# Designing an antibody against a Methanobacterium ABM domain-containing protein

The target is an ABM domain-containing protein from Methanobacterium, possibly a single domain of it: MEVITFVEGNVPISKIKEFESDYKNLKQNEKPEGMIASYLIQDADRKGRYIIETVWVSQEALDKMGNEQLEVVELFERSGIRPTIRAYNMVNNF

The starting Fv has a heavy chain (HC) and a light chain (LC), each numbered sequentially: VH: EVQLVESGGGLVQPGGSLRLSCAASGFTISRYNMHWVRQAPGKGLEWVASINVLFGLTSYADSVKGRFTISADTSKNTAYLQMNSLRAEDTAVYYCARGGSDKKKKYYYFGLDYWGQGTLVTVSS VL: DIQMTQSPSSLSASVGDRVTITCRASQSDSKLSVAWYQQKPGKAPKLLIYSTSNLQSGVPSRFSGSRSGTDFTLTISSLQPEDFATYYCQQDDGRYPLTFGQGTKVELK

Predicted starting complex, target first:
Amino acid sequence: MEVITFVEGNVPISKIKEFESDYKNLKQNEKPEGMIASYLIQDADRKGRYIIETVWVSQEALDKMGNEQLEVVELFERSGIRPTIRAYNMVNNF
Amino acid sequence: EVQLVESGGGLVQPGGSLRLSCAASGFTISRYNMHWVRQAPGKGLEWVASINVLFGLTSYADSVKGRFTISADTSKNTAYLQMNSLRAEDTAVYYCARGGSDKKKKYYYFGLDYWGQGTLVTVSS
Amino acid sequence: DIQMTQSPSSLSASVGDRVTITCRASQSDSKLSVAWYQQKPGKAPKLLIYSTSNLQSGVPSRFSGSRSGTDFTLTISSLQPEDFATYYCQQDDGRYPLTFGQGTKVELK
């Protein structure tokens, strides 16, 4: 069963460009085993509110590759904020 | 120095409850997977439960699903095992253990690199 | 669900002997890997080998791990007095459930 993780934070406007660049640099490496996709998304109504959404083939893959997600958390922390973290099972999709 | 110290074991009647604690020092548990493994007297090792502490995601052995709950409190750097509806076959030494991390790769392996001393749980009338 | 069947259940050996313990997986799979532990009476297990062949820091080099097909092997090249203990294998590739072999007791002959 696929798992989706969300790491969310409000990035100060002055830090947005650096934050987006840091995400891009983090993702230039080979995709970890069991990661389907990673998205940097922004709240449509709140310019500084970002979510890094990551799709994993299984909870087992996420639990194995958890150090990669620590780097995602650290991206937000470099912008001076502590992100919120959530995970969900994908119980259905198209 | 990495240390894990279990506590909360003891004698309990069937159907009773206990909560085990695993106090960690020398590392931050939110950066690791944490595990409970038990060993019945004179028997081998049996995996019980695991938690991905960062995300709060858990996994359980079939023998304990619905009765046991693994959790973590990162502010206390402590993992827990809540054990409910205890049975005689749950009698064991319960070990807390840390999942290892590969220094050269950004992944965890599920070999358990540090273990606590264990805490005895006895379920008996 | 992968079962690990460990053999032998016990063995007797002398100091200096080469000792081999086998852990057989119930399925053939390229992702499968195994950890090995040593446990002495009244003590917690100690990790020796992780991911099939990687020696844990501080573990003597006489311990080694290898794989052939579904068989994983722990080898002690020259048994020392402190190596008399019970040894367990464990599936450590991150798939749940985490499964242990039933153990091998290594005794002084």
């Amino acid at each position: 069963m696929e798992v989706i993780t969300f790491v969310e934070g409000n990035v100060p406007i002055s830090k947005i460009k650096e934050f987006e660049s840091d995400y891009k640099n983090l993702k230039q490496n080979e995709k970890p085993e069991g990661m389907i996709a990673s998205y940097l998304i922004q709240d449509a109504d709140r310019k500084g509110r970002y979510i890094i959404e990551t799709v994993w083939v299984s909870q087992e893959a996420l639990d194995k590759m958890g150090n990669e997600q620590l780097e995602v958390v650290e991206l937000f922390e470099r912008s001076g904020i502590r992100p919120t973290i959530r995970a969900y099972n994908m119980v259905n999709n198209f | 120095e990495v240390q894990l110290v279990e506590s909360g074991g003891g004698l309990v009647q069937p159907g009773g409850s206990l909560r085990l604690s695993c106090a960690a020092s020398g590392f931050t548990i939110s950066r690791y997977n944490m595990h409970w493994v038990r060993q019945a007297p004179g028997k081998g090792l049996e995996w019980v439960a695991s938690i991905n502490v960062l995300f709060g995601l858990t996994s359980y052995a079939d023998s304990v699903k619905g009765r046991f709950t693994i959790s973590a409190d990162t502010s206390k750097n402590t993992a827990y095992l809540q054990m409910n509806s205890l049975r005689a076959e749950d009698t064991a030494v319960y070990y807390c253990a840390r999942g290892g991390s590969d220094k050269k790769k950004k992944y965890y392996y599920f070999g358990l690199d540090y273990w606590g001393q264990g805490t005895l749980v006895t379920v008996s009338s | 669900d992968i079962q690990m069947t460990q053999s032998p259940s016990s063995l007797s050996a002398s100091v200096g002997d080469r000792v081999t313990i086998t852990c057989r997986a119930s399925q053939s799979d390229s992702k499968l890997s195994v950890a090995w532990y040593q446990q002495k009476p009244g003590k917690a297990p100690k990790l020796l080998i992780y991911s099939t062949s990687n020696l844990q820091s501080g573990v003597p080099s006489r311990f080694s791990g290898s794989r052939s097909g579904t068989d994983f092997t722990l080898t002690i090249s020259s048994l020392q007095p402190e190596d008399f203990a019970t040894y367990y294998c464990q599936q450590d590739d991150g798939r749940y459930p985490l499964t242990f072999g039933q153990g091998t007791k290594v005794e002084l002959k």

All structures and binding effects here are model predictions, and experiments might show otherwise.

## Trial 1

What follows from HC asparagine 33 to isoleucine, leucine 57 to isoleucine, lysine 106 to serine and tyrosine 107 to phenylalanine?

The variant ranks far lower than the parent sequence, the best design so far, and has no reliable pose. In the parent, HC Asn33 hydrogen-bonds to the backbone of target Asp63, which isoleucine's side chain cannot do. HC Leu57 rests on target Gln59 and Ala87, HC Tyr107 lies against target Lys64 and Met65, and HC Lys106 makes little contact.

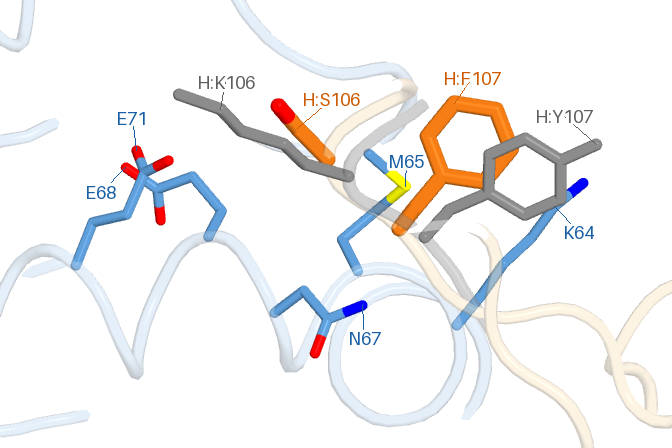
HC tyrosine 107 to phenylalanine and lysine 106 to serine, overlaid on the parent pose near target Lys64, Met65 and Asn67, with old side chains gray, new ones orange and target residues blue. Throughout, dashed lines are the polar contacts of just the one model drawn; the text follows the consensus of the predictions, so the two can differ.

## Trial 2

How does the design fare with HC asparagine 33 to arginine, asparagine 52 to aspartate, phenylalanine 55 to tyrosine and tyrosine 107 to histidine?

These mutations are predicted to diminish binding greatly, leaving the pose uncertain. HC Asn52 hydrogen-bonds to target Asp63, so aspartate may bring like charges together. Arginine is much longer than HC Asn33, and the other mutations alter aromatic rings that lie against the target.

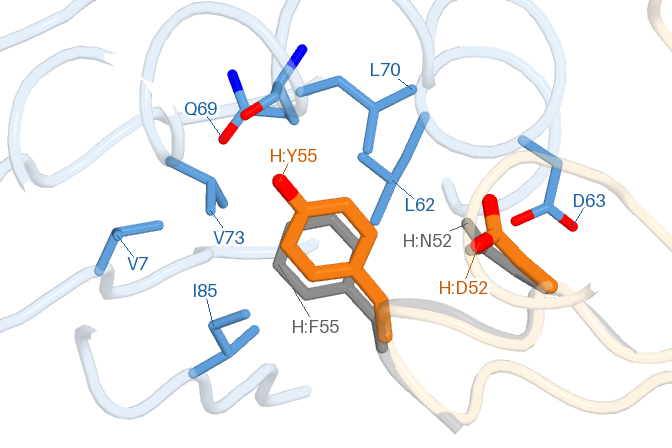
HC phenylalanine 55 to tyrosine and asparagine 52 to aspartate, overlaid on the parent pose near target Leu62, Asp63 and Ile85.

## Trial 3

What about HC leucine 54 to arginine with tyrosine 108 to lysine?

The pair ranks far lower, with no dependable placement. HC Leu54 sits against target Gln69, Val73 and Ile85, a largely nonpolar patch that probably suits a charge poorly. HC Tyr108 covers target Lys64, Gly66 and Asn67, where lysine offers no flat ring.

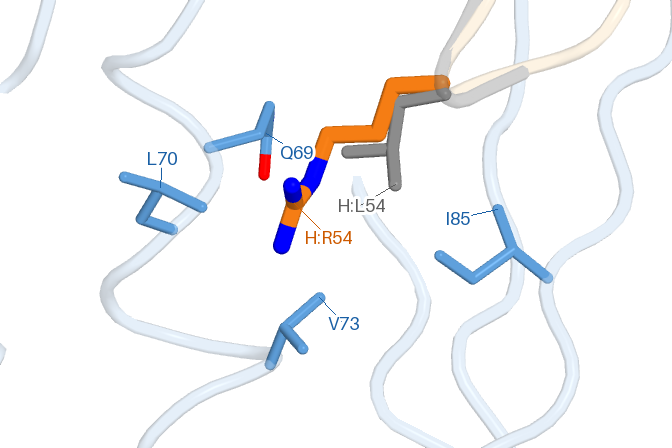
HC leucine 54 to arginine, with target Gln69, Val73 and Ile85.

## Trial 4

What comes of HC phenylalanine 55 to asparagine and tyrosine 108 to serine?

Predicted binding diminishes sharply, and no clear pose emerges. HC Phe55 nestles among target Thr5, Leu62, Gln69, Ile85 and Ala87, bridging helix and strands. Small polar replacements for this ring and HC Tyr108 would likely leave both surfaces poorly covered.

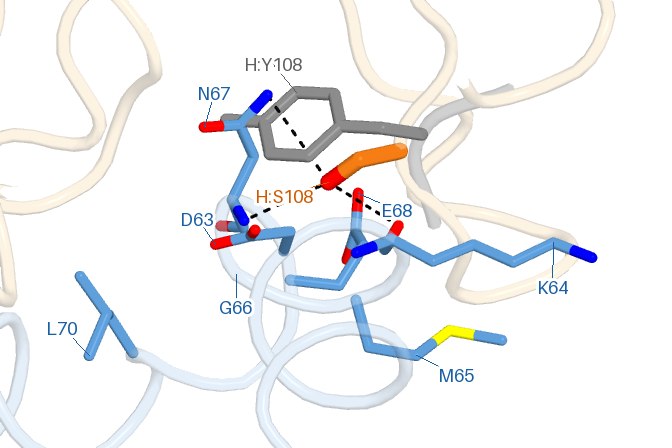
HC tyrosine 108 to serine, with target Lys64, Gly66 and Asn67.

## Trial 5

How do HC asparagine 52 to isoleucine, threonine 58 to histidine and tyrosine 108 to aspartate combine with LC tyrosine 96 to serine?

They rank far lower, and the complex is uncertain. HC Asn52 and LC Tyr96 both hydrogen-bond to target Asp63; isoleucine cannot, and serine may be too short. The HC Tyr108 ring also goes. HC Thr58 bonds to target Gln59 through its backbone, so its side chain's role is unclear.

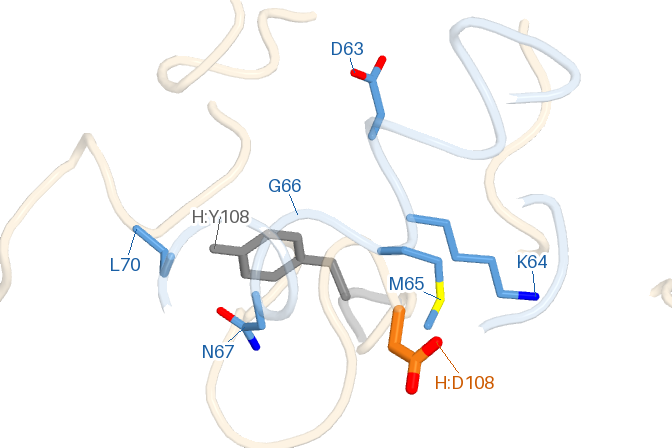
HC tyrosine 108 to aspartate, overlaid on the parent pose near target Lys64, Gly66 and Asn67.

## Trial 6

What happens with HC serine 59 to proline and phenylalanine 110 to tyrosine?

A steep drop in binding is predicted, without a trustworthy pose. Proline removes the hydroxyl of HC Ser59, which hydrogen-bonds to target Gln59, and may distort the backbone. Tyrosine adds a hydroxyl where HC Phe110 meets target Asp63 and Lys64.

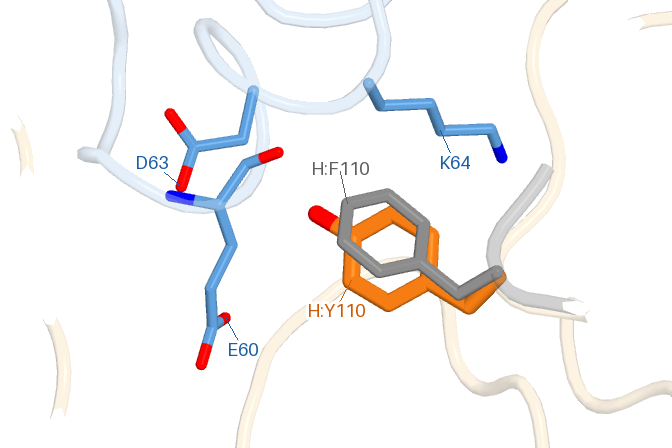
HC phenylalanine 110 to tyrosine, overlaid on the parent pose near target Glu60, Asp63 and Lys64.

## Trial 7

What if HC phenylalanine 55 to tyrosine and phenylalanine 110 to tyrosine join LC lysine 31 to arginine and tyrosine 96 to isoleucine?

This variant ranks far lower and cannot be placed reliably. Arginine keeps the charge that pairs LC Lys31 with target Glu33, but isoleucine lacks the hydroxyl LC Tyr96 offers target Asp63. A hydroxyl at HC 55 may also fit its mostly nonpolar surroundings poorly.

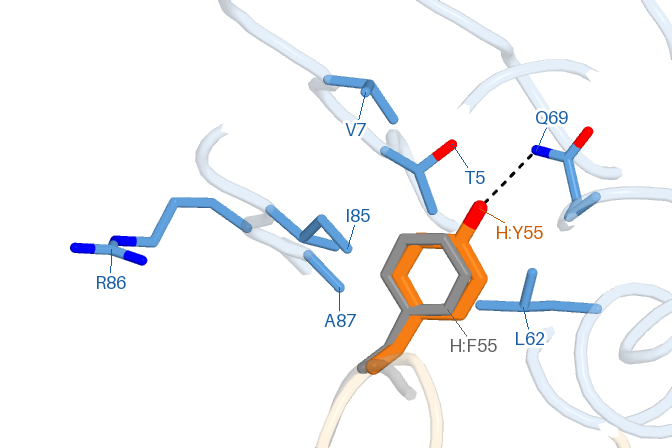
HC phenylalanine 55 to tyrosine, with target Thr5, Leu62, Ile85 and Ala87.

## Trial 8

Where do HC leucine 54 to isoleucine, lysine 106 to glycine, tyrosine 107 to serine and phenylalanine 110 to arginine lead?

They are predicted to diminish binding severely, with the pose unresolved. HC Tyr107 and Phe110 both lean on target Lys64, so the third HC binding loop gives up aromatic packing and may put a positive charge beside that lysine. Glycine could loosen the loop, while isoleucine reshapes the side chain facing target Ile85.

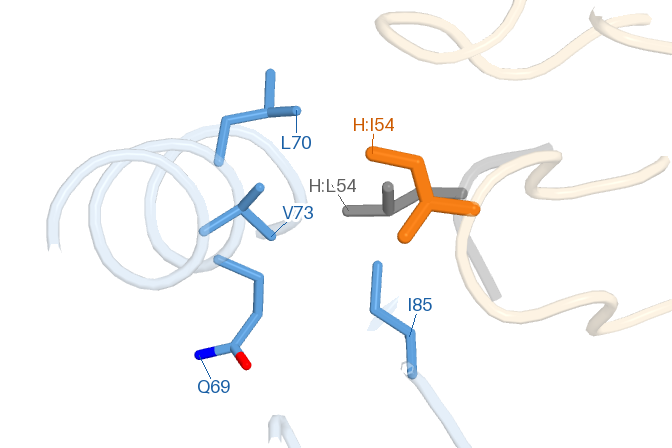
HC leucine 54 to isoleucine, overlaid on the parent pose near target Gln69, Val73 and Ile85.

## Trial 9

What results from HC arginine 31 to tyrosine, tyrosine 32 to proline and tyrosine 108 to phenylalanine, plus LC aspartate 93 to serine?

The variant ranks higher and becomes the parent sequence. HC Arg31 touches target Leu70 and forms a salt bridge with Glu74. Tyrosine gives up that bridge but lies across target Asp63, Gly66 and Leu70 and hydrogen-bonds to the Leu62 backbone. Gly66 has no side chain, which plausibly lets a ring settle close to the helix.

HC Phe108 keeps the old packing and the backbone bond to target Lys64. HC Pro32 makes no lasting contact, and LC Ser93 only grazes target Glu60. Nearby, HC Asn33 shifts its bond from the backbone of target Asp63 to the side chain. No mutation can take sole credit.

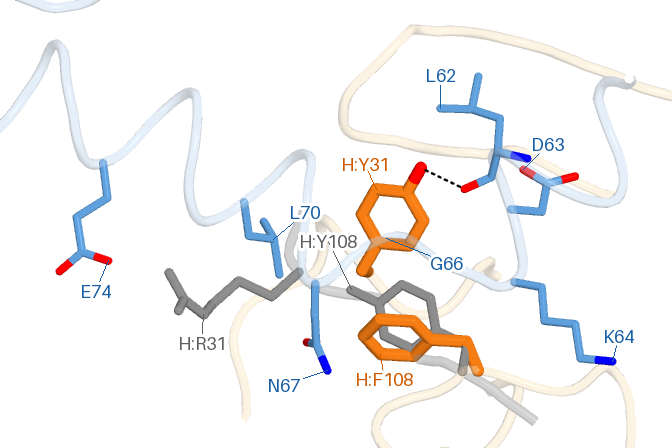
HC tyrosine 108 to phenylalanine and arginine 31 to tyrosine, with target Leu62, Lys64, Gly66, Leu70 and Glu74.

## Trial 10

How does the new parent respond to HC tyrosine 107 to serine and LC tyrosine 96 to serine?

Binding is predicted to diminish. HC Tyr107 rests on target Lys64, which serine merely brushes. LC Tyr96 lightly touches target Gln59 and Asp63 in this parent, and serine loses even that. Both positions seem to need more reach.

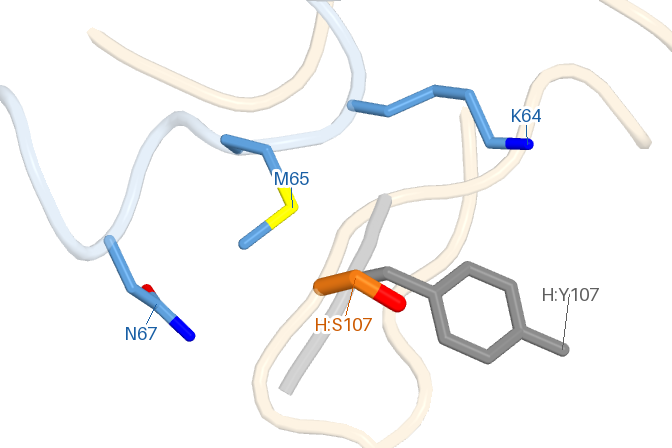
HC tyrosine 107 to serine, with target Lys64, Met65 and Asn67.

## Trial 11

What do HC tyrosine 31 to leucine and phenylalanine 110 to tyrosine do?

Together they rank far lower. HC Leu31 still meets target Gly66 and Leu70 but loses the Leu62 backbone bond and Asp63 packing, and HC Phe108 slips off target Asn67. HC Tyr110 adds a hydrogen bond to target Asp63 and contact with Glu60, apparently too little to compensate.

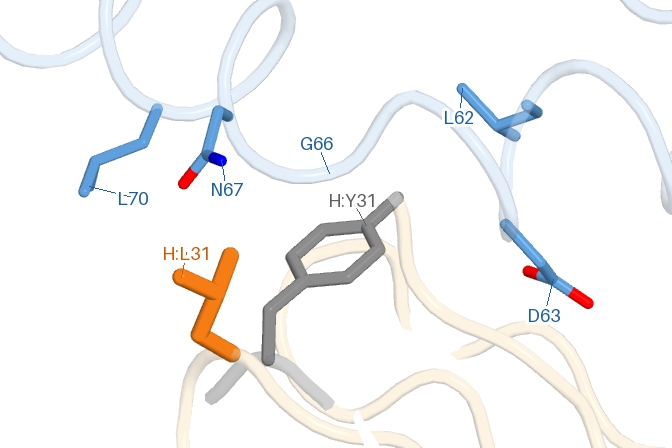
HC tyrosine 31 to leucine, with target Leu62, Asp63, Gly66 and Leu70.

## Trial 12

What about HC serine 30 to arginine, phenylalanine 55 to leucine and leucine 57 to isoleucine, alongside LC serine 93 to threonine?

The set is predicted to diminish binding markedly and yields no convincing pose. Both serines are peripheral. HC 55 and 57 stay hydrophobic but change shape, suggesting that the surface around target Ile85 and Ala87 needs a close fit.

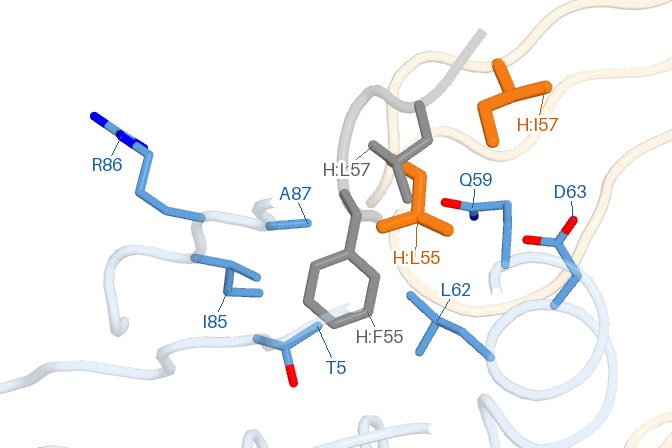
HC phenylalanine 55 to leucine and leucine 57 to isoleucine, with target Gln59, Leu62, Ile85 and Ala87.

## Trial 13

What follows from HC glycine 99 to leucine and phenylalanine 108 to tyrosine?

The result ranks far lower. HC Tyr108 keeps its contacts and adds a hydrogen bond to target Asn67, but HC Tyr31 loses its hold on target Leu62, Asp63 and Gly66. HC Leu99 scarcely reaches the target, though its bulk, where glycine made no steady contact, may displace neighboring loops.

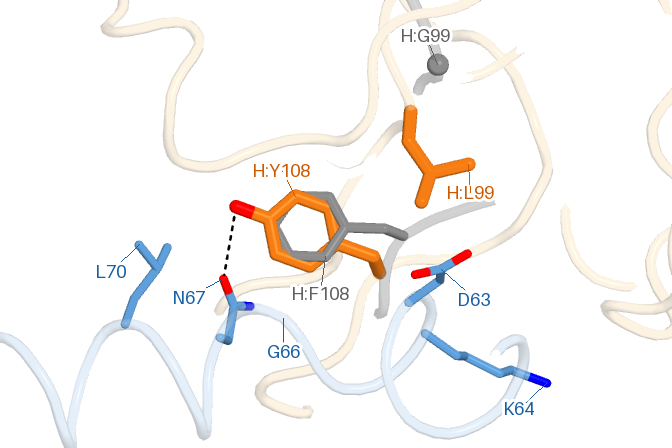
HC phenylalanine 108 to tyrosine and glycine 99 to leucine, with target Asp63, Lys64 and Asn67.

## Trial 14

How do HC leucine 54 to valine and LC glycine 94 to histidine fare?

Predicted binding diminishes greatly. HC Leu54 presses against target Val73 and Ile85, whereas the shorter valine only skims Leu70 and Ile85. LC 94 grazes target Glu60 either way, so lost hydrophobic reach is the more visible explanation.

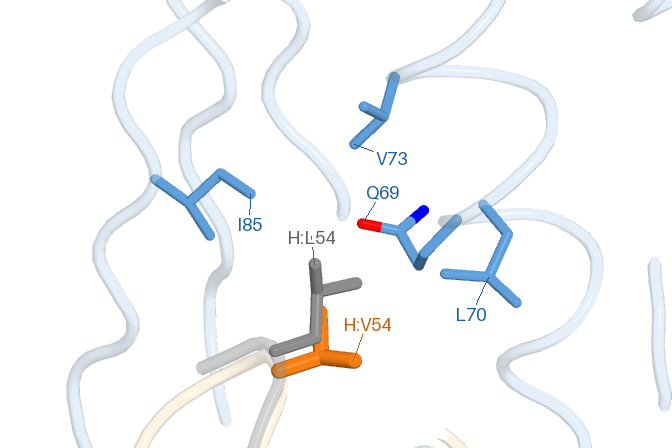
HC leucine 54 to valine, with target Leu70, Val73 and Ile85.

## Trial 15

What happens with HC serine 30 to glycine and serine 59 to valine?

The pair is predicted to boost binding and is carried into the parent sequence. HC Gly30 drops a faint contact with target Leu70, and HC Val59 brushes target Gln59 as serine does, so direct contacts explain little. The loops may settle differently: the HC Lys106 backbone now bonds to target Asn67, and HC Asn33 and LC Tyr96 gain packing on target Asp63 and Glu60, respectively, although HC Leu54 leaves target Val73.

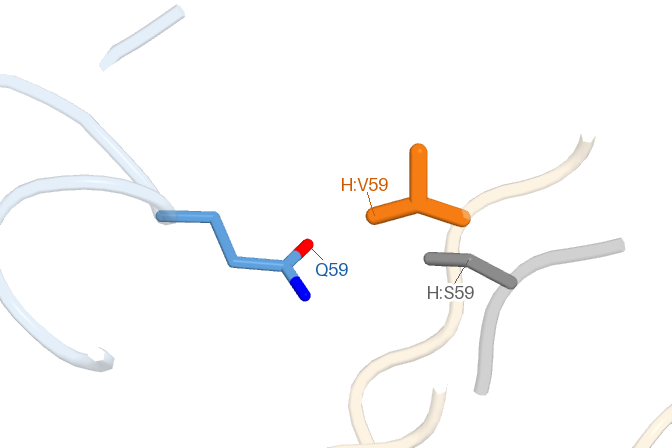
HC serine 59 to valine, with target Gln59.

## Trial 16

What comes of HC threonine 58 to valine and phenylalanine 108 to threonine, with LC arginine 95 to lysine and tyrosine 96 to glycine?

The variant ranks far lower, its pose in doubt. HC Thr58 and LC Arg95 hardly meet the target. The likelier cost is removing the HC Phe108 ring from target Lys64, Gly66 and Asn67, and LC Tyr96 from target Glu60 and Asp63.

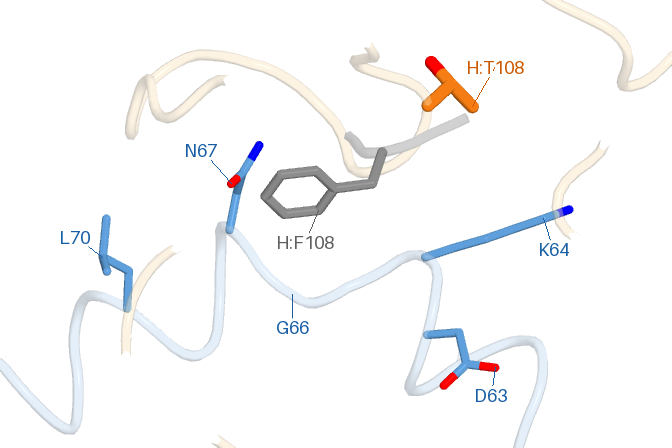
HC phenylalanine 108 to threonine, with target Lys64, Gly66 and Asn67.

## Trial 17

How do LC lysine 31 to leucine and arginine 95 to histidine affect the design?

They are predicted to diminish binding strongly, and no firm pose remains. Leucine cannot replace the salt bridge from LC Lys31 to target Glu33. LC Arg95 only skirts target Glu60, but losing positive charge near both acidic residues may matter.

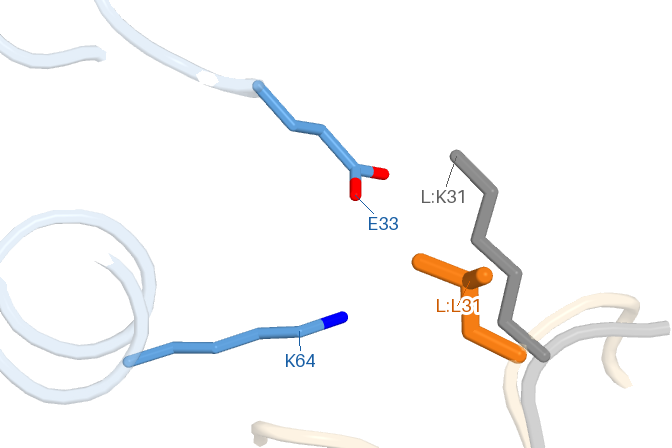
LC lysine 31 to leucine, overlaid on the parent pose near target Glu33 and Lys64.

## The best design and what the target wants

The trial 15 design is best overall, ranking far higher than the start with a confidently predicted interface. It carries HC Gly30, Tyr31, Pro32, Val59 and Phe108, plus LC Ser93.

Its sequence is: VH: EVQLVESGGGLVQPGGSLRLSCAASGFTIGYPNMHWVRQAPGKGLEWVASINVLFGLTVYADSVKGRFTISADTSKNTAYLQMNSLRAEDTAVYYCARGGSDKKKKYFYFGLDYWGQGTLVTVSS VL: DIQMTQSPSSLSASVGDRVTITCRASQSDSKLSVAWYQQKPGKAPKLLIYSTSNLQSGVPSRFSGSRSGTDFTLTISSLQPEDFATYYCQQDSGRYPLTFGQGTKVELK

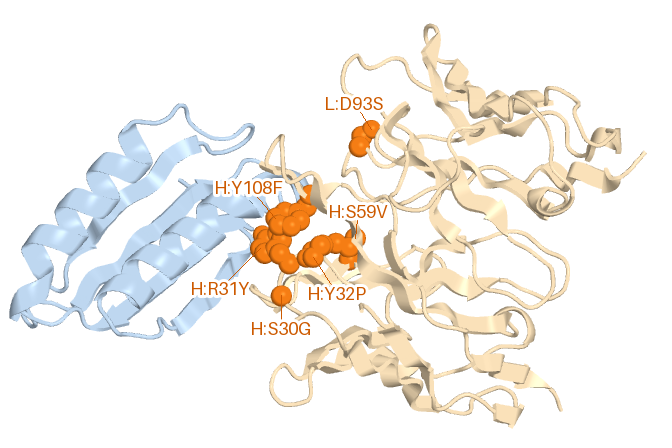
The whole final complex, with the target pale blue, the binder pale orange and side chains that differ from the start as orange spheres.

Because mutations always came in groups, individual preferences are inferences. Along the target's helical surface, the predictions favor aromatic rings: HC Tyr31 over Gly66 and Leu70, its hydroxyl reaching the Leu62 backbone, HC Tyr107 and Phe108 against Lys64, and HC Phe110 against Asp63. They also favor hydrogen-bond donors around target Asp63, supplied by HC Asn33, HC Asn52 and LC Tyr96.

Toward the strands bearing target Thr5, Ile85 and Ala87, the predictions favor the hydrophobic shapes of HC Leu54, Phe55 and Leu57. Target Glu33 appears to want a positive partner at LC 31.

The predictions disfavor shrinking the aromatic side chains, putting polar or charged groups at HC 54 and 55, and adding bulk at HC 99. An extra hydrogen bond appears to be a poor trade if HC Tyr31 loses its hold on the helix.